The target, a DUF1642 domain-containing protein: MNIEEAKKLIDKQSIGKGGVGDIPVVKTHIVKVLLDQLDQPQPEVPQMIFDVIKSFDDDVDYLHQHMSRQSDEVREWLTHNEREFYEAWLAYPNITIEKEKLYTVEIPNPNSDLKIILVKVNKKLKLIEAYEDQLEEYKNIRNVTESEIRKDFDWAWQFRKDVENE

The starting binder, a nanobody: QVQLQESGGGLVQAGGSLRLSCAASGSTFGIFLMGWYRQAPGKEREFVAAILNNGLESYRDSVKGRFTISRDNAKNTVYLQMNSLKPEDTAVYYCAAYVKRRGYVYLYWGQGTQVTVSS

Predicted structure:
């Protein structure tokens, strides 16, 4: 919980706000509980790892057997994040999904009024031509992850632009 | 509307070299990228190398320094020089071409050429 969330909860738990007395108060116990929560972030995992952990809600006797059925991407992540995986698994369902960094991709198209852009349609990336003034129309399908780009469009990674830096 | 004809595949010993060619014919106007993908048995197709019409080259990390893509614009042909070949380079190699036409980008594939690297 961040400090702004904690401030909102203190306001919600205040006694005397809009009613009895003019001085809002809050029970000391509530404040102490909120203070303990400020430095206890929930584990965060990529969506694909959340889906794997969620699939373990079935009574699976052998973790290694279940993990051997996972995609190469899941196994690669686990190779570098084994401790983070187990921490998230033990905390489930009290975990959050990482927001993956998003990019747009625009391929050089000299001598044309049209932009060549990468879009995601039906879970697959494709290239389209679009006028500059049409790019806003496509904003909901242009934001893609590094792993999505590198799968079939590794050559296009060099033309990426960050989205979440603004 | 674009036909891609690959050639130059074959059997080679590890450490050897092969040169693949891909000639584009038909309605080749608007080609802005040509390149190579490969697929080994039981694996997904993967990017190998590409060249844009502005001359920019891109390579899969595992082939950088061993493979070189080049083109002959007069012939609408791209070449993939493959040196220091390894058994893991064994795959069917597919030529690909991206073509832009007013509001649309089309992707064309060749039929593939087998490259087999023996130890």
């Amino acid at each position: 919980m961040n400090i702004e969330e904690a401030k909102k909860l203190i306001d919600k738990q205040s006694i005397g706000k809009g009613g009895v007395g003019d001085i809002p108060v809050v029970k000391t116990h509530i404040v102490k509980v909120l203070l303990d929560q400020l430095d206890q972030p929930q584990p965060e995992v990529p969506q694909m790892i959340f889906d794997v952990i969620k699939s373990f809600d079935d009574d699976v006797d052998y973790l290694h057997q279940h993990m051997s059925r996972q995609s190469d991407e899941v196994r690669e992540w686990l190779t570098h994040n084994e401790r983070e995986f187990y921490e998230a698994w033990l905390a489930y369902p009290n975990i959050t999904i990482e927001k993956e960094k998003l990019y747009t991709v625009e391929i050089p198209n000299p001598n044309s009024d049209l932009k060549i852009i990468l879009v995601k349609v039906n879970k697959k990336l494709k290239l389209i031509e679009a006028y500059e003034d049409q790019l806003e129309e496509y904003k909901n399908i242009r934001n893609v992850t590094e792993s999505e780009i590198r799968k079939d469009f590794d050559w296009a990674w060099q033309f990426r632009k960050d989205v979440e830096n603004e | 509307q674009v036909q891609l004809q690959e050639s130059g595949g074959g059997l080679v010993q590890a450490g050897g070299s092969l040169r693949l060619s891909c000639a584009a014919s038909g309605s080749t106007f608007g080609i802005f990228l040509m390149g190579w993908y490969r697929q080994a048995p039981g694996k997904e197709r993967e990017f190998v190398a590409a060249i844009l019409n502005n001359g920019l080259e891109s390579y899969r990390d595992s082939v950088k320094g061993r493979f070189t893509i080049s083109r002959d614009n007069a012939k609408n042909t791209v070449y993939l020089q493959m040196n220091s070949l390894k058994p893991e380079d064994t795959a069917v190699y597919y030529c690909a071409a991206y073509v832009k036409r007013r509001g649309y980008v089309y992707l064309y594939w060749g039929q593939g050429t087998q490259v087999t690297v023996s130890s």

Where do they meet? The nanobody's framework and CDR loops surround target Trp155, near Phe153 and Phe159. CDR1 and CDR3 also cover strands bearing Ile116, Leu127, Ile128 and Glu129, beside a target loop running from Ile107 to Asn111.

Numbering is sequential along each chain; residues named below belong to the binder up to 105, and to the target from 107 onward. All structures and outcomes here are computer predictions, not measurements. Each variant is compared with its parent, the best design so far, and its substitutions carry forward only if it comes out ahead.

## Position 56

What does leucine 56 to valine do in CDR2? Computed binding stays about level. Leucine rests against target Phe159, while the shorter valine only grazes it and Gln158, which suggests that this contact contributes little. The parent keeps leucine.

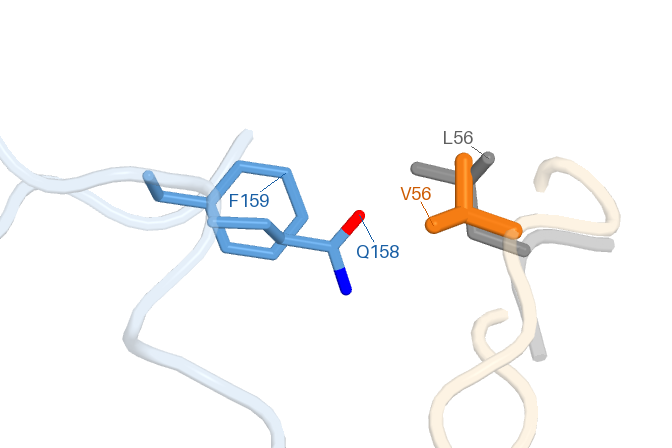
Leucine 56 to valine near target Gln158 and Phe159, with the old side chain gray, the new orange and target residues blue. The close-ups each come from a single predicted structure, whose polar contacts are dashed; the text follows the consensus of the predictions, so the two can differ.

## Positions 54 and 100

What about asparagine 54 to threonine in CDR2, with lysine 100 to threonine in CDR3? The pair is predicted to improve binding, and becomes the parent. Asn54 hardly reached target Pro108, whereas Thr54 sits against Pro110. Thr100 gives up lysine's hydrogen bond to Asn109, stays against Glu129 and adds Ile116. Binder Asn53 now bonds to Asn109, and Phe32 meets Ile107. Compact side chains may fit better beside this loop, though neither substitution can be credited alone.

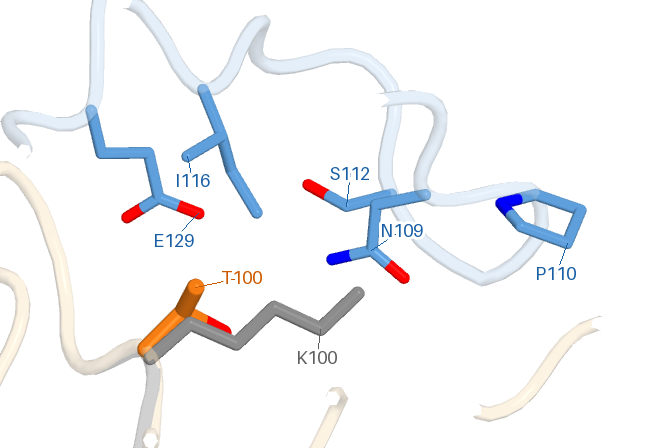
Lysine 100 to threonine among target Asn109, Pro110, Ile116 and Glu129.

## Positions 32 and 100

How does phenylalanine 32 to valine in CDR1 fare alongside threonine 100 to serine? Computed binding goes down. Val32 keeps target Ile116 but loses Ile107; Ser100 hydrogen-bonds to Glu129 but leaves Ile116. The backbone of binder Arg101 also bonds to Glu129, while Asn53 releases Asn109. The new polar contacts apparently cannot repay these losses.

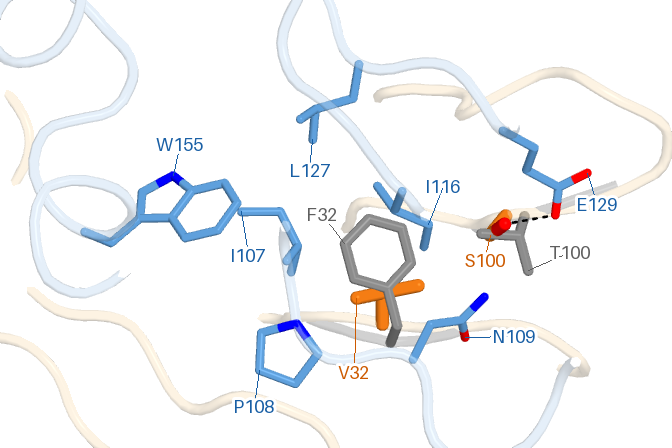
Phenylalanine 32 to valine and threonine 100 to serine, with target Ile107, Ile116 and Glu129.

## Position 105

What follows from valine 105 to tyrosine in CDR3? This variant comes out behind in the prediction. Tyrosine retains valine's contacts with target Leu127 and Ile128, adding Ile116 and a hydrogen bond to Glu129. Elsewhere, target Trp155 trades contacts with binder Tyr37 and Tyr98 for Phe32 and Ser58, and Asn53 loses its bond. The bulky ring may gain locally while unsettling the wider fit.

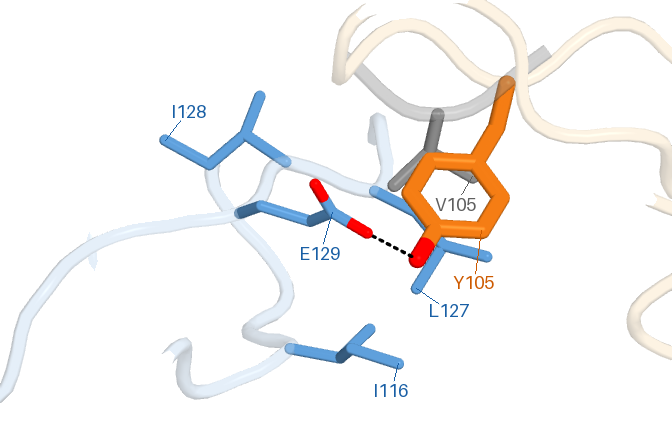
Valine 105 to tyrosine against target Ile116, Leu127, Ile128 and Glu129.

## Positions 32 and 100

And phenylalanine 32 to isoleucine, with threonine 100 to arginine? Computed binding drops sharply. Arg100 forms a salt bridge with target Glu129 but leaves Ile116, and Ile32 misses Ile107. Binder Gly103 gains a backbone bond to Glu129, while Val105 loses Ile128 and Asn53 loses Asn109. An exposed charge pair seems a poor exchange for nonpolar packing.

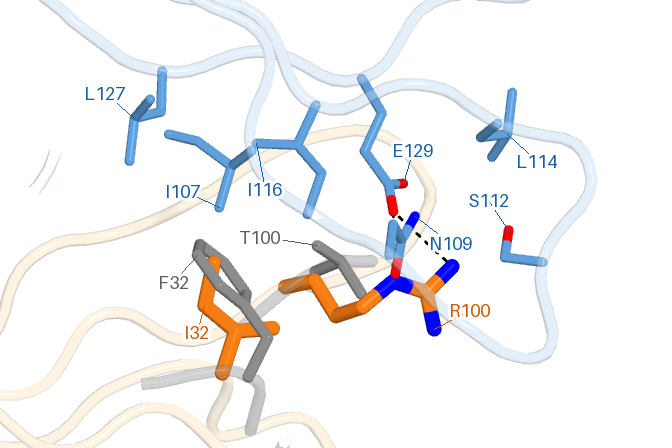
Phenylalanine 32 to isoleucine and threonine 100 to arginine, with target Ile107, Ile116 and Glu129.

## Position 32

What does phenylalanine 32 to valine do alone? It is predicted to impair binding. The ring spans target Ile107 and Ile116, but valine reaches only Ile116. This substitution is therefore costly even without Ser100, probably because it covers less hydrophobic surface.

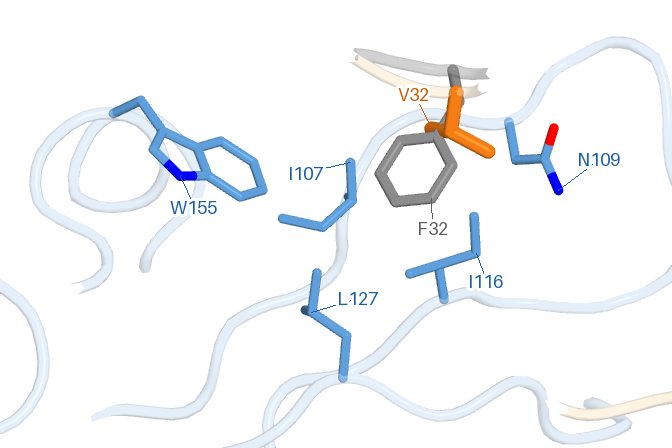
Phenylalanine 32 to valine near target Ile107, Ile116 and Leu127.

## Position 98

Where does tyrosine 98 to leucine, in CDR3, place the design? Behind its parent in the prediction. Tyrosine lies against target Leu127, Phe153 and Trp155; leucine loses Phe153. New contacts from binder Phe32 and Leu56 do not appear to compensate, and a ring may better suit these aromatic neighbors.

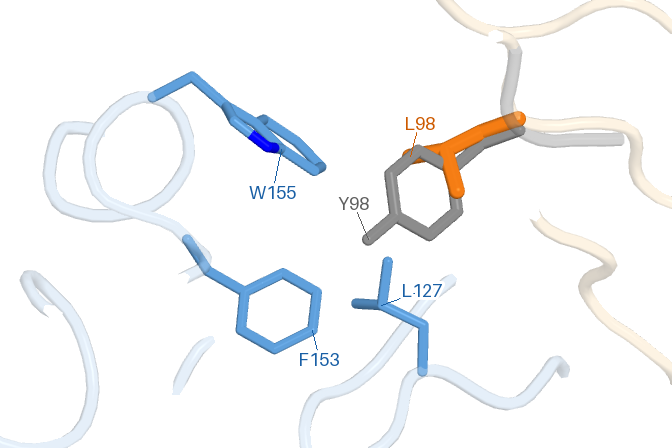
Tyrosine 98 to leucine beside target Leu127, Phe153 and Trp155.

## Positions 52 and 58

What if CDR2 takes both leucine 52 to threonine and serine 58 to tyrosine? Computed binding falls a long way. In the parent, Leu52 touches target Phe159 and Ser58 touches Trp155. The variant cannot be placed reliably, so lost hydrophobic contact and crowding at Trp155 are only possible explanations.

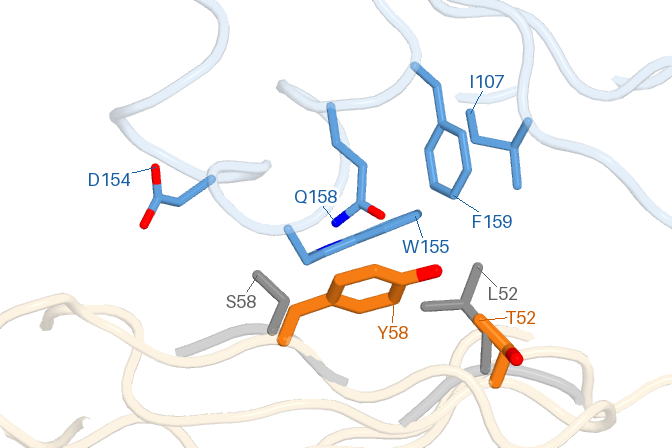
Leucine 52 to threonine and serine 58 to tyrosine, with target Trp155 and Phe159.

## Position 102

How about arginine 102 to lysine in CDR3? The prediction is essentially unchanged, and the parent stays. Neither side chain holds a lasting contact with the target, and both carry a positive charge.

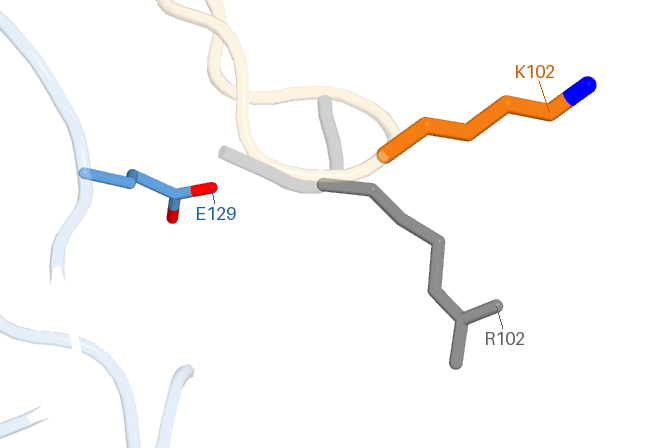
Arginine 102 to lysine, with target Glu129.

## Position 33

What comes of leucine 33 to methionine in CDR1? Computed binding goes up, making this variant the parent. Both side chains lie against target Trp155, but binder Phe32 now also reaches Leu127, and Thr54 reaches Pro108. Flexible, unbranched methionine may let the surrounding loops settle more closely.

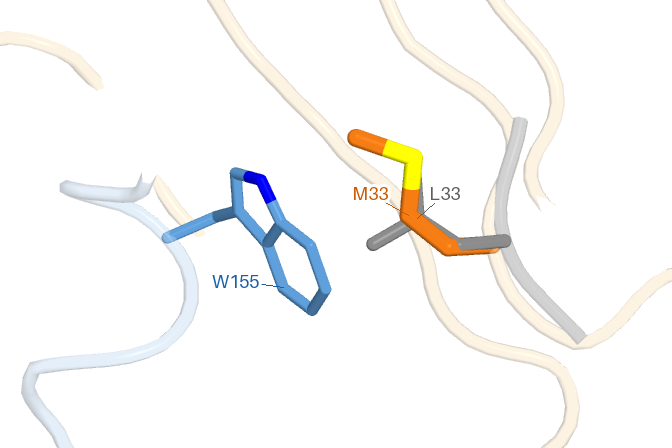
Leucine 33 to methionine beside target Trp155.

## Position 98

What happens with tyrosine 98 to methionine? It is predicted to impair binding severely. Methionine touches the same target residues, Leu127, Phe153 and Trp155, although binder Thr54 slips off Pro108. The contacts alone do not explain so large a fall; the flat ring's shape may matter.

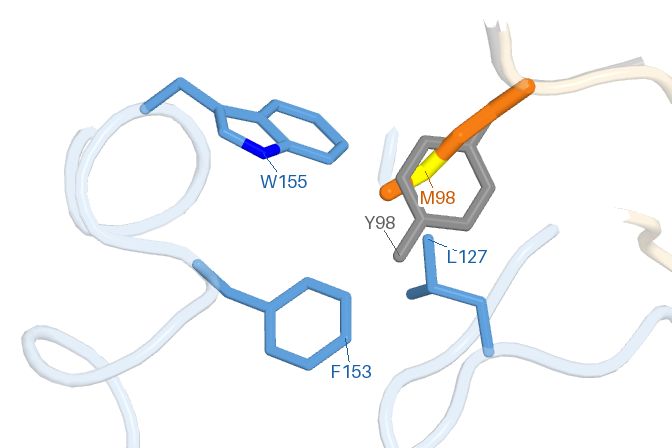
Tyrosine 98 to methionine among target Leu127, Phe153 and Trp155.

## Position 98 again

And tyrosine 98 to asparagine? The variant comes out behind in the prediction. Small, polar asparagine loses target Phe153 and only brushes Leu127 and Trp155, while Thr54 again leaves Pro108. Lost packing is a plausible cause, but does not explain why methionine fares worse.

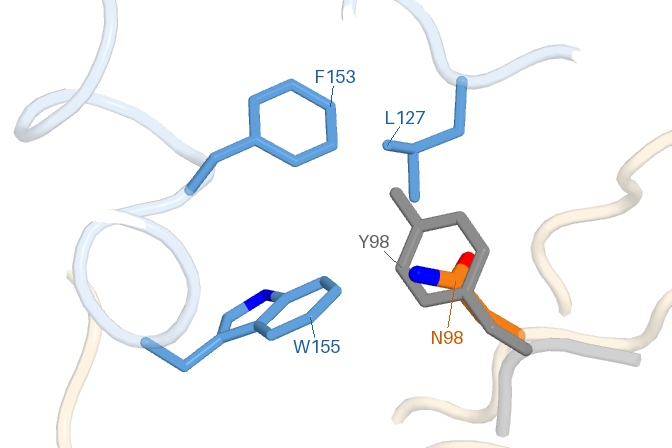
Tyrosine 98 to asparagine near target Leu127, Phe153 and Trp155.

## Positions 32 and 104

What is the effect of phenylalanine 32 to histidine, with tyrosine 104 to histidine in CDR3? Computed binding goes down steeply. The parent's Phe32 covers target Ile107, Ile116 and Leu127, while Tyr104 just skims Glu129. A polar ring may suit that hydrophobic patch poorly, but the variant has no dependable modelled arrangement, and the two effects cannot be separated.

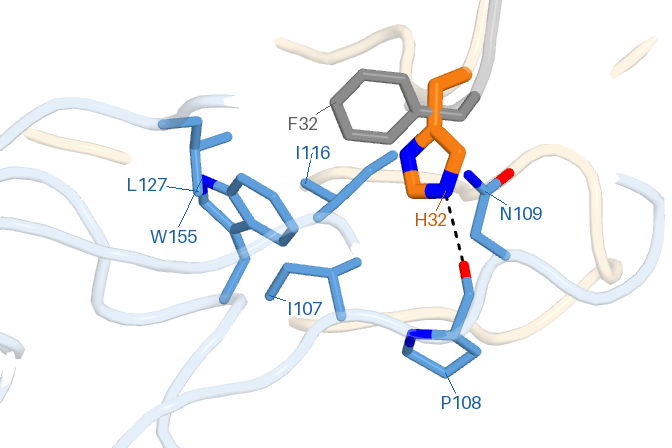
Phenylalanine 32 to histidine, with target Ile107, Ile116 and Leu127.

## Position 105

How does valine 105 to alanine compare? It lands far behind in the prediction. Alanine keeps target Leu127 but loses Ile128, and Thr54 loses Pro108. Backbone hydrogen bonds appear from Ala105 to Leu127 and from Gly103 to Glu129, yet seemingly cannot replace the packing of valine's two methyl groups.

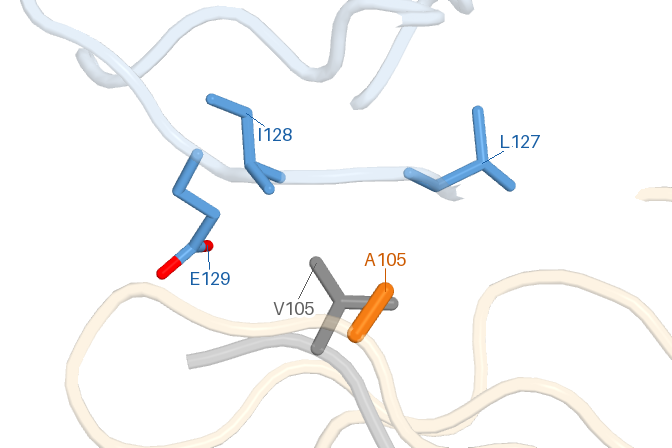
Valine 105 to alanine along target Leu127, Ile128 and Glu129.

## Positions 33 and 100

What if methionine 33 to isoleucine accompanies threonine 100 to arginine? A large loss of binding is predicted. The parent sets Met33 against target Trp155, and Thr100 against Ile116 and Glu129; the variant's placement is too uncertain to read. Both variants carrying Arg100 fare badly, though neither isolates it.

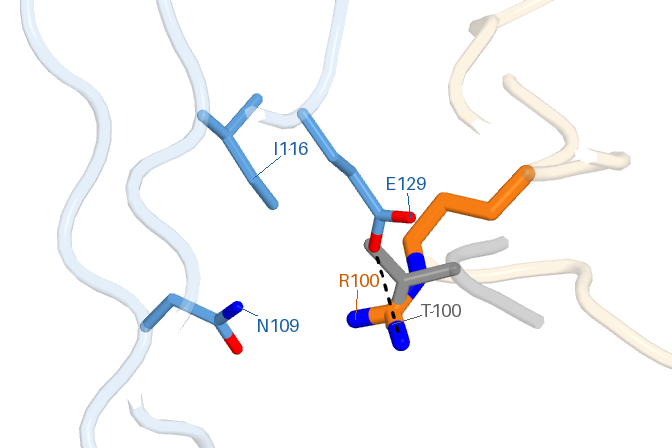
Threonine 100 to arginine, with target Asn109, Ile116 and Glu129.

## Position 32

What does a hydroxyl do, in phenylalanine 32 to tyrosine? It sends computed binding far down. Tyrosine keeps target Ile107 and Ile116, adds Asn109 and Trp155, and hydrogen-bonds to the Pro108 backbone. However, it leaves Leu127, and Thr54 loses Pro108. Accommodating the hydroxyl may pull the ring from its hydrophobic seat.

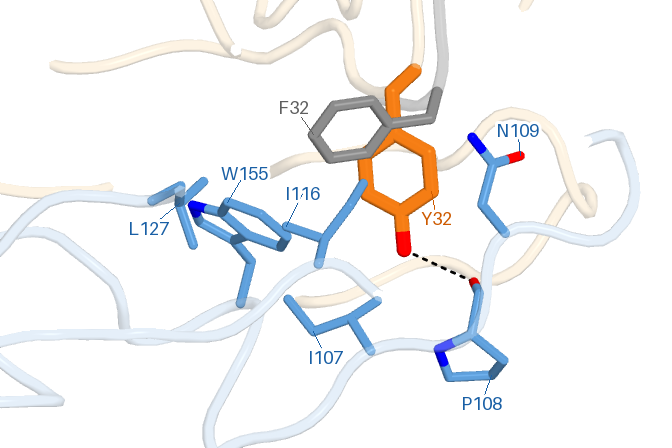
Phenylalanine 32 to tyrosine among target Ile107, Pro108, Ile116 and Leu127.

## Position 52

What about moving a branch, with leucine 52 to isoleucine? This is predicted to impair binding. Isoleucine keeps leucine's contacts with target Trp155 and Phe159 and adds Pro108, but binder Asn53 and Thr54 lose their holds on Asn109 and Pro108. Branching nearer the backbone may displace those neighbors.

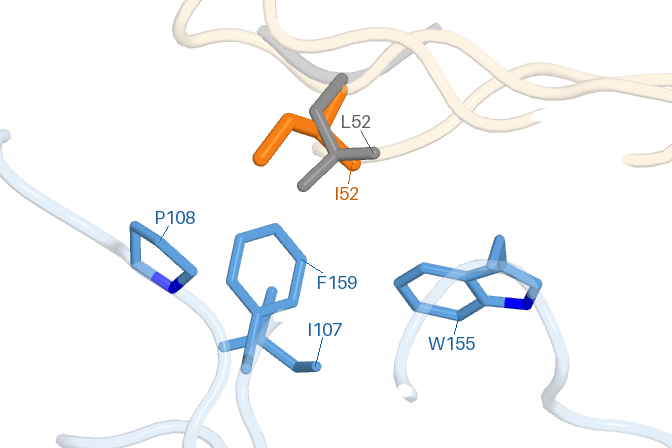
Leucine 52 to isoleucine near target Pro108, Trp155 and Phe159.

## Positions 32 and 100

How does phenylalanine 32 to isoleucine fare with threonine 100 to glutamate? Computed binding declines. Ile32 keeps only target Ile116, while Glu100 leaves Ile116 and brings a negative charge close to Glu129. Asn53 and Thr54 also lose loop contacts. Repulsion and reduced packing may both contribute, although charge cannot explain why the earlier pairing with arginine falls further behind its own parent.

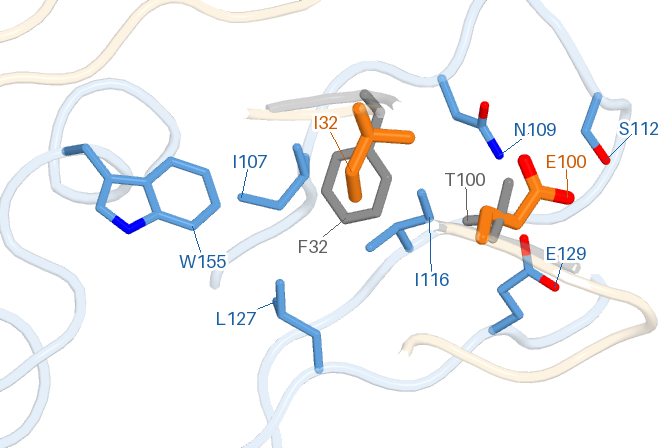
Phenylalanine 32 to isoleucine and threonine 100 to glutamate, with target Ile107, Ile116 and Glu129.

## The resulting design

The best design combines leucine 33 to methionine, asparagine 54 to threonine and lysine 100 to threonine: QVQLQESGGGLVQAGGSLRLSCAASGSTFGIFMMGWYRQAPGKEREFVAAILNTGLESYRDSVKGRFTISRDNAKNTVYLQMNSLKPEDTAVYYCAAYVTRRGYVYLYWGQGTQVTVSS

It comes out far ahead of the start in the prediction, with moderate confidence in its modelled interface.

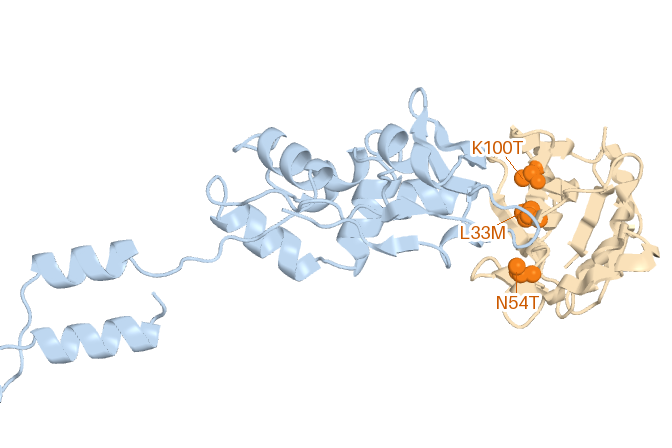
The whole complex, target pale blue and binder pale orange, with side chains that differ from the start as orange spheres.

So what does this target want? The predictions favor closely fitted hydrophobic packing: binder Phe32 across target Ile107, Ile116 and Leu127; Tyr98 against Leu127, Phe153 and Trp155; flexible Met33 on Trp155; Leu52 on Trp155 and Phe159; and medium-sized Val105 on Leu127 and Ile128. They also favor compact threonines at 54 and 100, taken together. Framework Tyr37, Glu44 and Arg45 supply polar contacts to target Lys151 and Asp152, though their importance is untested, and positions 56 and 102 tolerate the conservative substitutions tried.

The predictions disfavor a smaller or more polar side chain at 32, losing the ring at 98, earlier branching at 52, and either shrinking or enlarging 105. Charged residues at 100 look unfavorable too, though only from paired substitutions. Across these variants, an extra hydrogen bond or salt bridge seldom improves computed binding when it costs existing packing.